The target was NapD from Gammaproteobacteria, a small chaperone of the periplasmic nitrate reductase NapA. The site considered here spans two helices, a short stretch of strand and the adjoining loops, and it mixes nonpolar side chains with polar and charged ones.

Target sequence: MPDCIQIASLLVHARPELLGAVKANLARLPHLELHQESPLGKLVVVLEAEQEEQILATLEAIHSLPGVLNAVLVYHETVEQPDAPQKPAADAPVGLAAGGTR

Starting binder, a nanobody (VHH) of 125 residues: QVQLVETGGGLVQAGGSLRLSCAASGRTSSTAIIAWFRQAPGTEREFVALIFRTGTALYADSVKGRFVISRDNDKNMAYLQMNSLKSEDTAIYYCGALSLGSVLYWNRPEYYEYWGQGTQVTVSS

Here is the predicted structure of the unmutated complex.
Amino acid sequence: MPDCIQIASLLVHARPELLGAVKANLARLPHLELHQESPLGKLVVVLEAEQEEQILATLEAIHSLPGVLNAVLVYHETVEQPDAPQKPAADAPVGLAAGGTR
Amino acid sequence: QVQLVETGGGLVQAGGSLRLSCAASGRTSSTAIIAWFRQAPGTEREFVALIFRTGTALYADSVKGRFVISRDNDKNMAYLQMNSLKSEDTAIYYCGALSLGSVLYWNRPEYYEYWGQGTQVTVSS
């Protein structure tokens, strides 16, 4: 179980004629929610991740989507969350890495 | 569905070079990442390098500066140029494809849906 979560808001600019396809592909990304959209192709999405590297990987994946002109991080917050519900991200034993009781 | 085929493995002396190729076919437009992992006997598959469709690459610390990953999206190929090879690089090398839905887990082999058969790389002293 991670000690912290990363909350990031991303501004995505898509070609308006491909907006439907971009939204469909964004919906396939894990832990990403579409919060705002405009018919001009501006989208605000919010990502929850365990590690900062995952924010960067998600940005790079969004940049590679057909119809995406740009994607930038506009807000980033690290939140301590020892009990946050998370999908298991790996088979690695988290309890072993975290050590014993405190 | 995506099929991956690795080629280019073999026996090479320490300090030498080898170039691996990964040919992808099938529904390749759904893949976000092509990655190389390796597995030595008695170990788990470990991350070596990955490349996004944009050409951006990430490397494991153990291979930085020695290995170069590249891709040709038009040919659906990914390549791993391995230079300055060491005996600890001896392993079976696998290419894997990671879908957009699993992009957060790029360094975790259990999240890769598609794997090639593997190609043996043996580095002799």

Nothing here was measured; every structure and outcome is a computed prediction. Numbering runs sequentially along each chain and follows no antibody scheme. Target residues are always identified as such, and all others belong to the binder. Each step modified the running best, initially the starting design, and its changes were carried forward only if they improved on it.

Step 1 combined p.Leu100Ile, p.Leu104Val and p.Tyr105Phe in CDR3 and was expected to weaken the complex. The changes introduced two beta-branched side chains and removed a hydroxyl while keeping the loop hydrophobic. Neither the starting design nor the variant could be placed reliably on NapD, so no contact explained the loss.

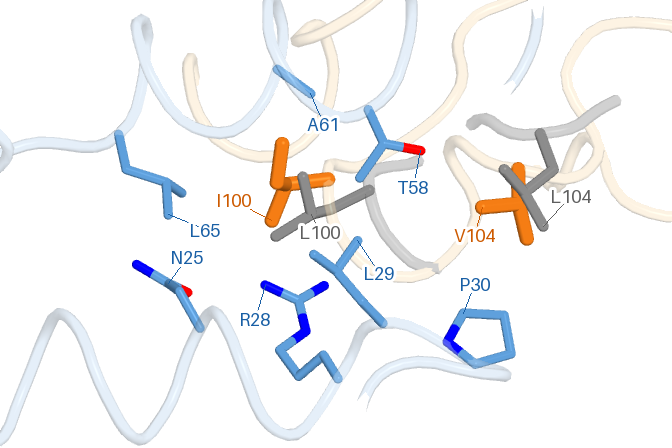
Close-up of p.Leu100Ile and p.Leu104Val with target Asn25, Arg28, Leu29, Pro30 and Leu65, showing old side chains in gray, new ones in orange and target residues in blue. These views use one predicted model apiece and draw its polar contacts as dashes; only those that persist from model to model count as bonds in the text.

In step 2, p.Arg108Tyr made the nanobody a poorer predicted binder than the running best. It exchanged a positive charge in CDR3 for a neutral aromatic ring. With the binding geometry uncertain before and after, the cause remained open.

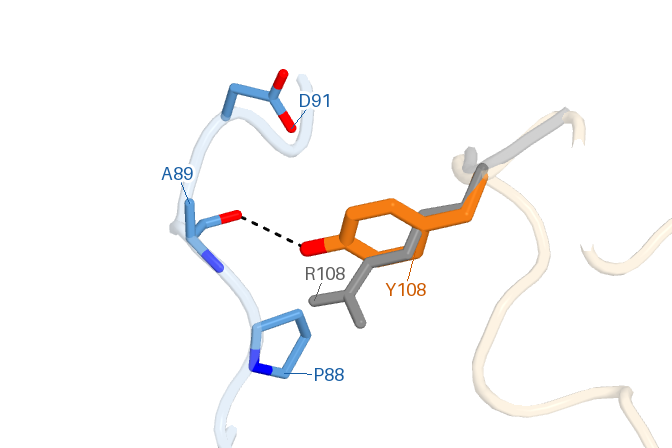
Close-up of p.Arg108Tyr with target Pro88, Ala89 and Asp91.

For the p.Thr54Lys variant of step 3, predicted affinity fell. A short hydroxyl-bearing side chain in CDR2 became long, flexible and positively charged, but neither residue had a dependable partner on the target to account for the result.

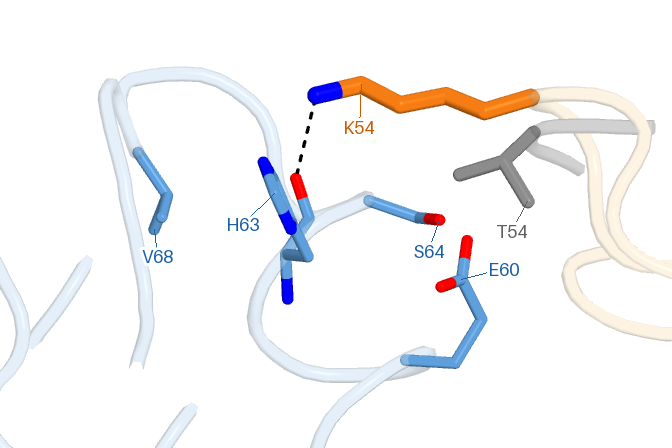
Close-up of p.Thr54Lys with target Glu60, His63, Ser64 and Val68.

Step 4 brought p.Gly101Asn, p.Leu104Glu and p.Tyr111Pro, which gave a looser binder in the model. Losing a glycine and gaining a proline could have restricted CDR3, and glutamate put a charge in place of a hydrophobic group. The placement was still unresolved, so these were only possibilities.

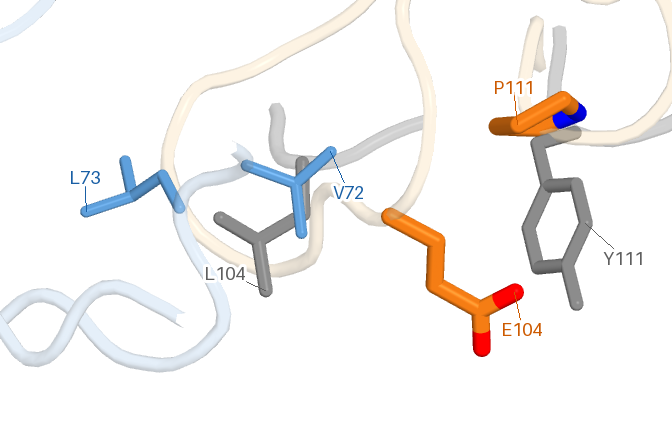
Close-up of p.Leu104Glu and p.Tyr111Pro with target Val72 and Leu73.

Step 5 assessed p.Leu100Ser, p.Trp106Phe and p.Tyr111Ile; the binder was predicted to underperform the running best. All three changes shrank CDR3 side chains, perhaps leaving less surface to bury, although there were no trustworthy contacts to support that reading.

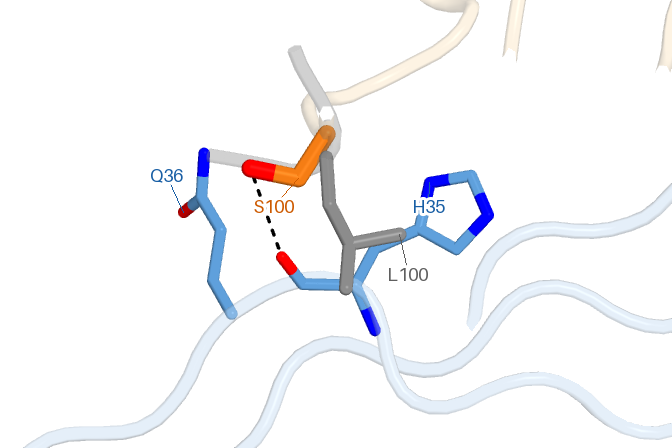
Close-up of p.Leu100Ser with target His35 and Gln36.

In step 6, p.Ala32Val was expected to strengthen the complex, and the variant became the running best. The nanobody now had a well-defined position, with CDR2 against the helix bearing target Glu60 and CDR3 reaching across to target Leu29 and its neighbors. Val32 itself, in CDR1, only grazed target Ser64. So light a contact hardly explained the gain; the two extra methyl groups may instead have helped to settle the binding loops.

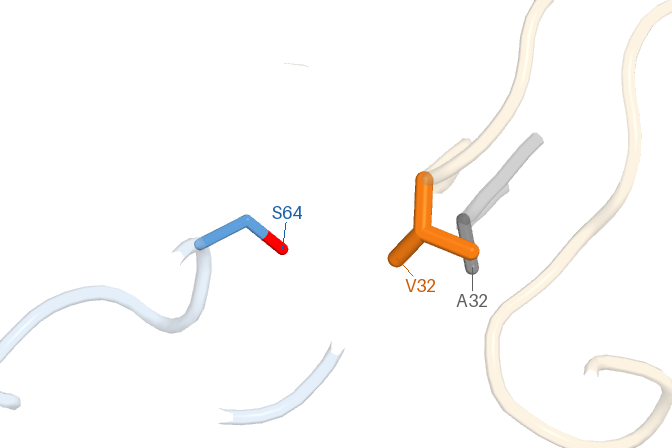
Close-up of p.Ala32Val with target Ser64.

Relative to the running best, p.Leu100Glu, p.Gly101Val and p.Val103His in step 7 made a far poorer predicted binder. Leu100 had nestled among target Asn25, Arg28, Leu29 and Leu65, Gly101 had brushed target Arg28 and Pro30, and Val103 had rested on target Ala57. The variant lost its defined placement. A carboxylate beside two target leucines was plausibly costly, even with an arginine nearby, but the added bulk at the other two positions could also have contributed.

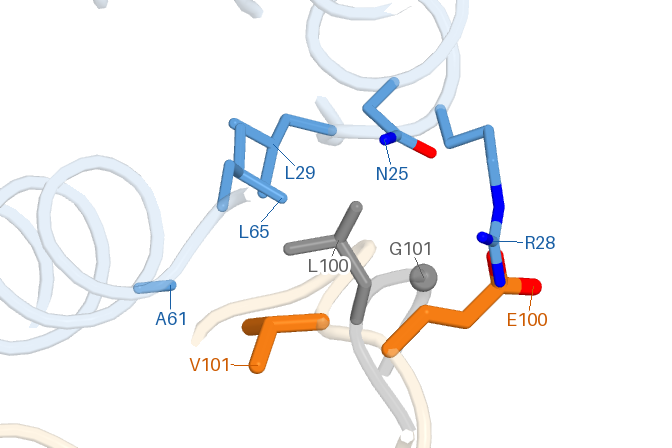
Close-up of p.Leu100Glu and p.Gly101Val with target Asn25, Arg28, Leu29, Ala61 and Leu65.

For the step 8 variant, carrying p.Phe52Thr, p.Thr54Asn and p.Leu104Tyr, computed affinity fell sharply. In CDR2, Phe52 had covered target Ala57 and Glu60, while Thr54 had hydrogen-bonded to target Glu60 and leaned on target His63. Leu104 had lain against target Pro30, His31 and Gln54. No reliable complex remained, and with three contact points altered together, the loss could not be assigned to one.

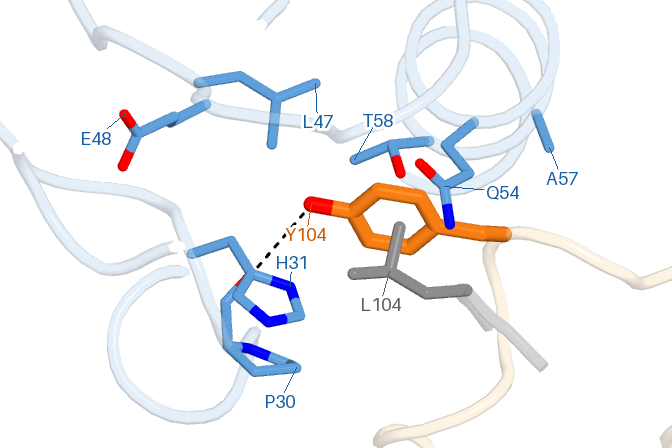
Close-up of p.Leu104Tyr with target Pro30, His31, Leu47 and Gln54.

Step 9, p.Phe52Trp alone, was predicted to give a looser binder. The larger ring kept the contacts with target Ala57 and Glu60 and added target Ala61, but the nanobody shifted. Val32 settled against target Ser64 and Arg53 hydrogen-bonded to that serine's backbone, while Val103 came away from target Ala57. The new contacts apparently did not repay the disturbance, which suggested that phenylalanine was the better size for this helix face.

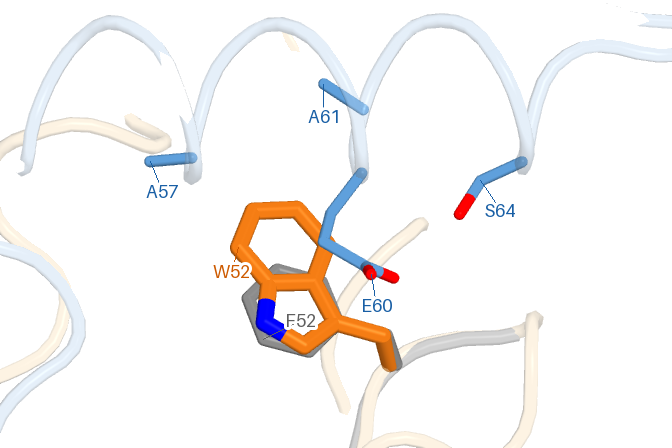
Close-up of p.Phe52Trp with target Ala57, Glu60, Ala61 and Ser64.

Step 10 assessed p.Phe52Arg, p.Gly101Gln and p.Val103Ile; in the model, the binder underperformed the running best by a wide margin and had no settled position. Arginine might in principle have paired with target Glu60, but it replaced a ring that also covered the nonpolar target Ala57. Crowding by Ile103 at that alanine, or by Gln101 near target Arg28 and Pro30, was another possible cause.

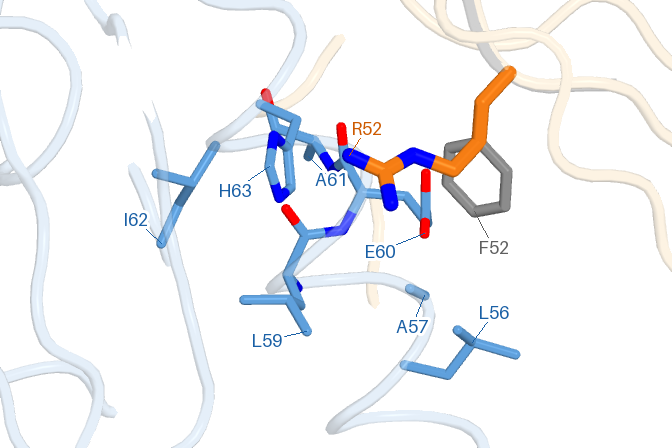
Close-up of p.Phe52Arg with target Leu56, Ala57, Glu60 and Ala61.

In step 11, p.Phe52Glu, p.Leu58Trp and p.Gly101Leu were expected to weaken the complex greatly. Leu58 in CDR2 had made no consistent contact, and the variant could not be positioned with confidence. Glutamate at position 52 removed the aromatic packing and may have repelled target Glu60, though its effect was inseparable from those of the two enlarged side chains.

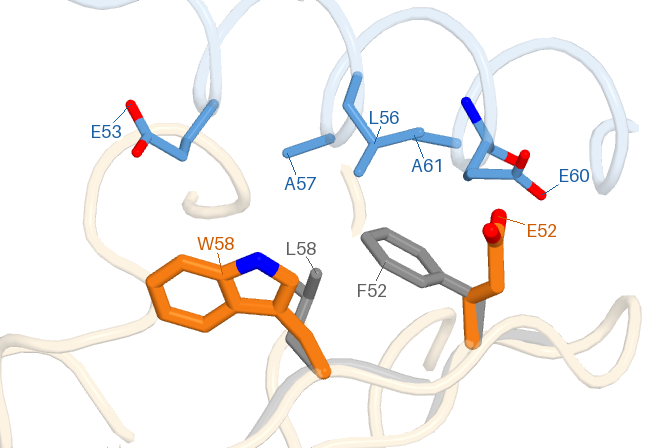
Close-up of p.Phe52Glu and p.Leu58Trp with target Glu53, Leu56, Ala57 and Glu60.

Relative to the running best, p.Thr31Ile, p.Thr56Asn and p.Arg108Lys in step 12 made a poorer predicted binder, with an uncertain placement. Of the three original residues, only Thr56 in CDR2 had steadily engaged NapD, lying against target Glu60 and hydrogen-bonding to it. Disturbing that contact was a natural explanation, but indirect effects from CDR1 or CDR3 were not excluded.

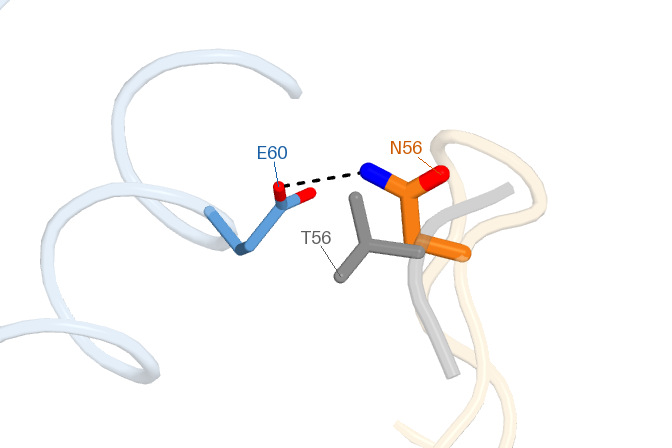
Close-up of p.Thr56Asn with target Glu60.

For the p.Trp106Tyr variant of step 13, predicted affinity dropped. Trp106 in CDR3 had only skimmed target Glu53 and Ala57, whereas tyrosine sat more firmly on the alanine as the nanobody moved. The local contacts did not explain the decline; the larger indole may have supported the loop's shape.

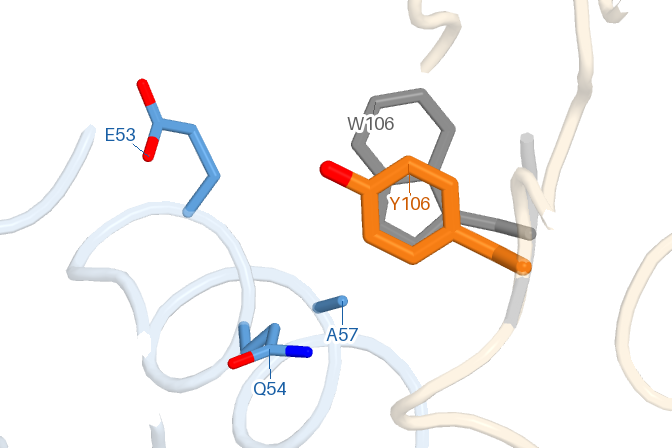
Close-up of p.Trp106Tyr with target Glu53, Gln54 and Ala57.

Step 14, p.Thr54Trp, gave a much looser binder in the model, and the complex lost its defined geometry. The change removed the hydroxyl that had bonded to target Glu60 and put a bulky ring where threonine had met target His63. As a single change, it showed that position 54 was sensitive, without distinguishing the lost bond from crowding.

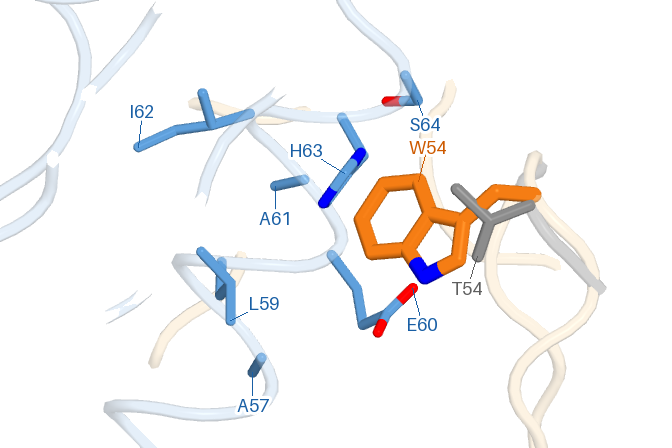
Close-up of p.Thr54Trp with target Glu60, His63 and Ser64.

Step 15 assessed p.Arg53Lys, p.Gly101Tyr and p.Trp106Arg; the binder was computed to fall far short of the running best. Arg53 in CDR2 had rested on target Ser64, while Gly101 and Trp106 had made only glancing contacts. No dependable arrangement emerged afterwards. A ring at position 101 or a charge at position 106 could have reshaped CDR3, but neither was isolated.

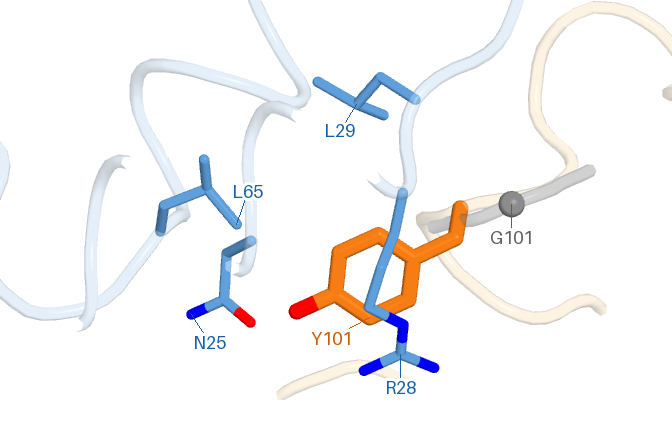
Close-up of p.Gly101Tyr with target Asn25, Arg28, Leu29 and Leu65.

In step 16, p.Gly101Arg alone was expected to weaken the complex severely. Glycine had sat just within reach of target Arg28 and Pro30, and replacing it was enough to unsettle the whole interface. Repulsion from the target arginine was possible, but variants with neutral valine, glutamine, leucine or tyrosine here had also fared badly, albeit alongside other changes. Limited room, or a loop shape suited to a small residue, fitted the series better.

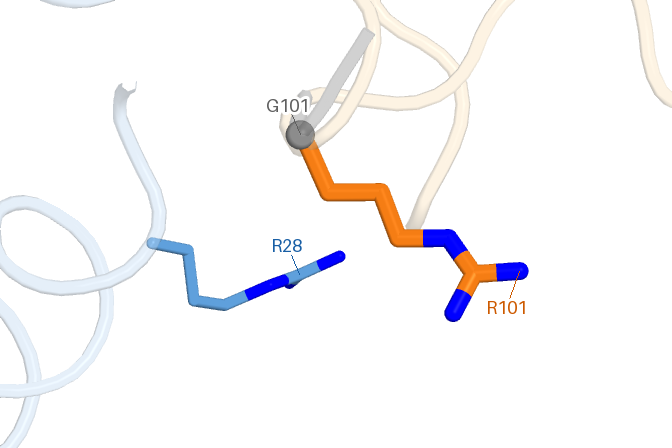
Close-up of p.Gly101Arg with target Arg28.

Relative to the running best, p.Thr56Gln, p.Leu100Tyr and p.Leu104Phe in step 17 made a far better predicted binder, and all three were carried forward. Tyr100 kept leucine's contacts with target Asn25, Arg28, Leu29 and Leu65, reached target Ala61, and hydrogen-bonded to the backbone of target Asn25. Phe104 retained target Pro30, His31 and Gln54, extended to target Leu47 and Ala49 on the strand, and formed a backbone hydrogen bond with target Gln54. Gln56 lay against target Leu56 and Glu60 but lacked threonine's hydrogen bond.

The nanobody also shifted, bringing Thr54 against target Glu60 and Leu58 onto target Glu53, while Arg53 left target Ser64. The two rings probably filled largely nonpolar patches more completely than the leucines had, although no change could be credited individually.

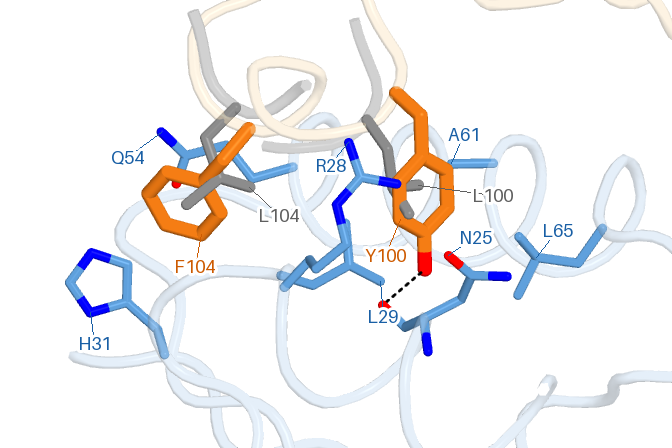
Close-up of p.Leu100Tyr and p.Leu104Phe with target Asn25, Arg28, Leu29, His31, Gln54, Ala61 and Leu65.

For the step 18 variant, carrying p.Ile33Ala, p.Gln56Thr and p.Gly101Ala, predicted affinity rose, and it became the running best. The restored Thr56 regained its hydrogen bond to target Glu60 while keeping contact with target Leu56, so glutamine was apparently dispensable. Ala101 grazed target Arg28, Leu29 and Pro30 just as glycine had, and position 33 in CDR1 had no consistent partner before or after. Elsewhere, Tyr105 gained a hydrogen bond to target His31 and Trp106 settled onto target Ala57. The added bonds offered a plausible reason for the gain, but the three changes were not tested separately.

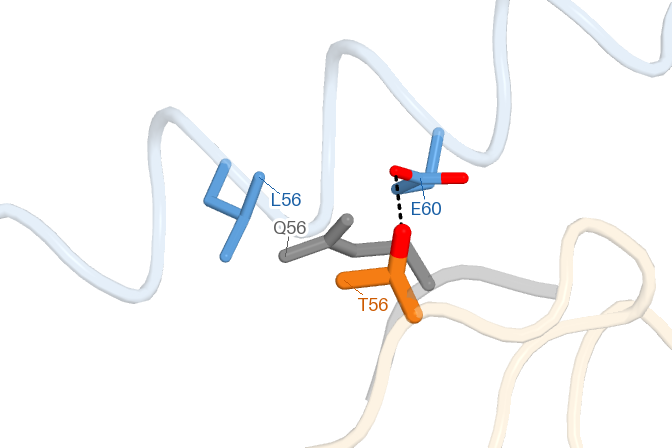
Close-up of p.Gln56Thr with target Leu56 and Glu60.

That variant was the best design overall, with a confidently modelled interface and far better predicted binding than the start. Its net changes were p.Ala32Val, p.Ile33Ala, p.Leu100Tyr, p.Gly101Ala and p.Leu104Phe.

Final sequence: QVQLVETGGGLVQAGGSLRLSCAASGRTSSTVAIAWFRQAPGTEREFVALIFRTGTALYADSVKGRFVISRDNDKNMAYLQMNSLKSEDTAIYYCGALSYASVFYWNRPEYYEYWGQGTQVTVSS

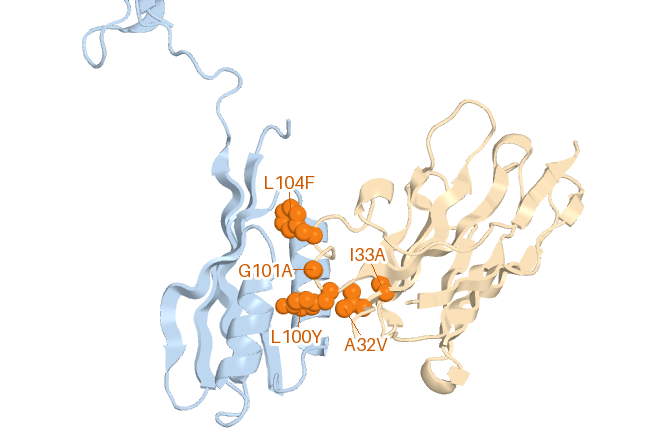
The whole final complex, with the target in pale blue, the binder in pale orange and side chains that differ from the start as orange spheres.

Taken together, the predictions favored a binder that covered NapD's nonpolar patches and placed hydrogen bonds at their edges. In CDR3, that meant aromatic rings: Tyr100 between the helices near target Leu29 and Leu65, and Phe104 reaching target Leu47 and Ala49, with Tyr105 bonding to target His31. The small target residues Ala57 and Ala61 suited a hydrophobic cover, supplied by Val32, Phe52, Val103 and Trp106; p.Ala32Val was the only change shown to help on its own. In CDR2, target Glu60 suited the short hydroxyl side chains of Thr54 and Thr56, with Leu58 alongside on target Glu53 and Leu56.

Among single changes, the predictions disfavored tryptophan at position 52, lysine or tryptophan at 54, arginine at 101, and tyrosine at 106 or 108. Combined changes argued, less directly, against a charge at position 52, a small polar or acidic residue at 100, and anything larger than alanine at 101. Added bulk was favored at positions 100 and 104, where the rings found more target surface, while positions 54 and 101 did best when kept small.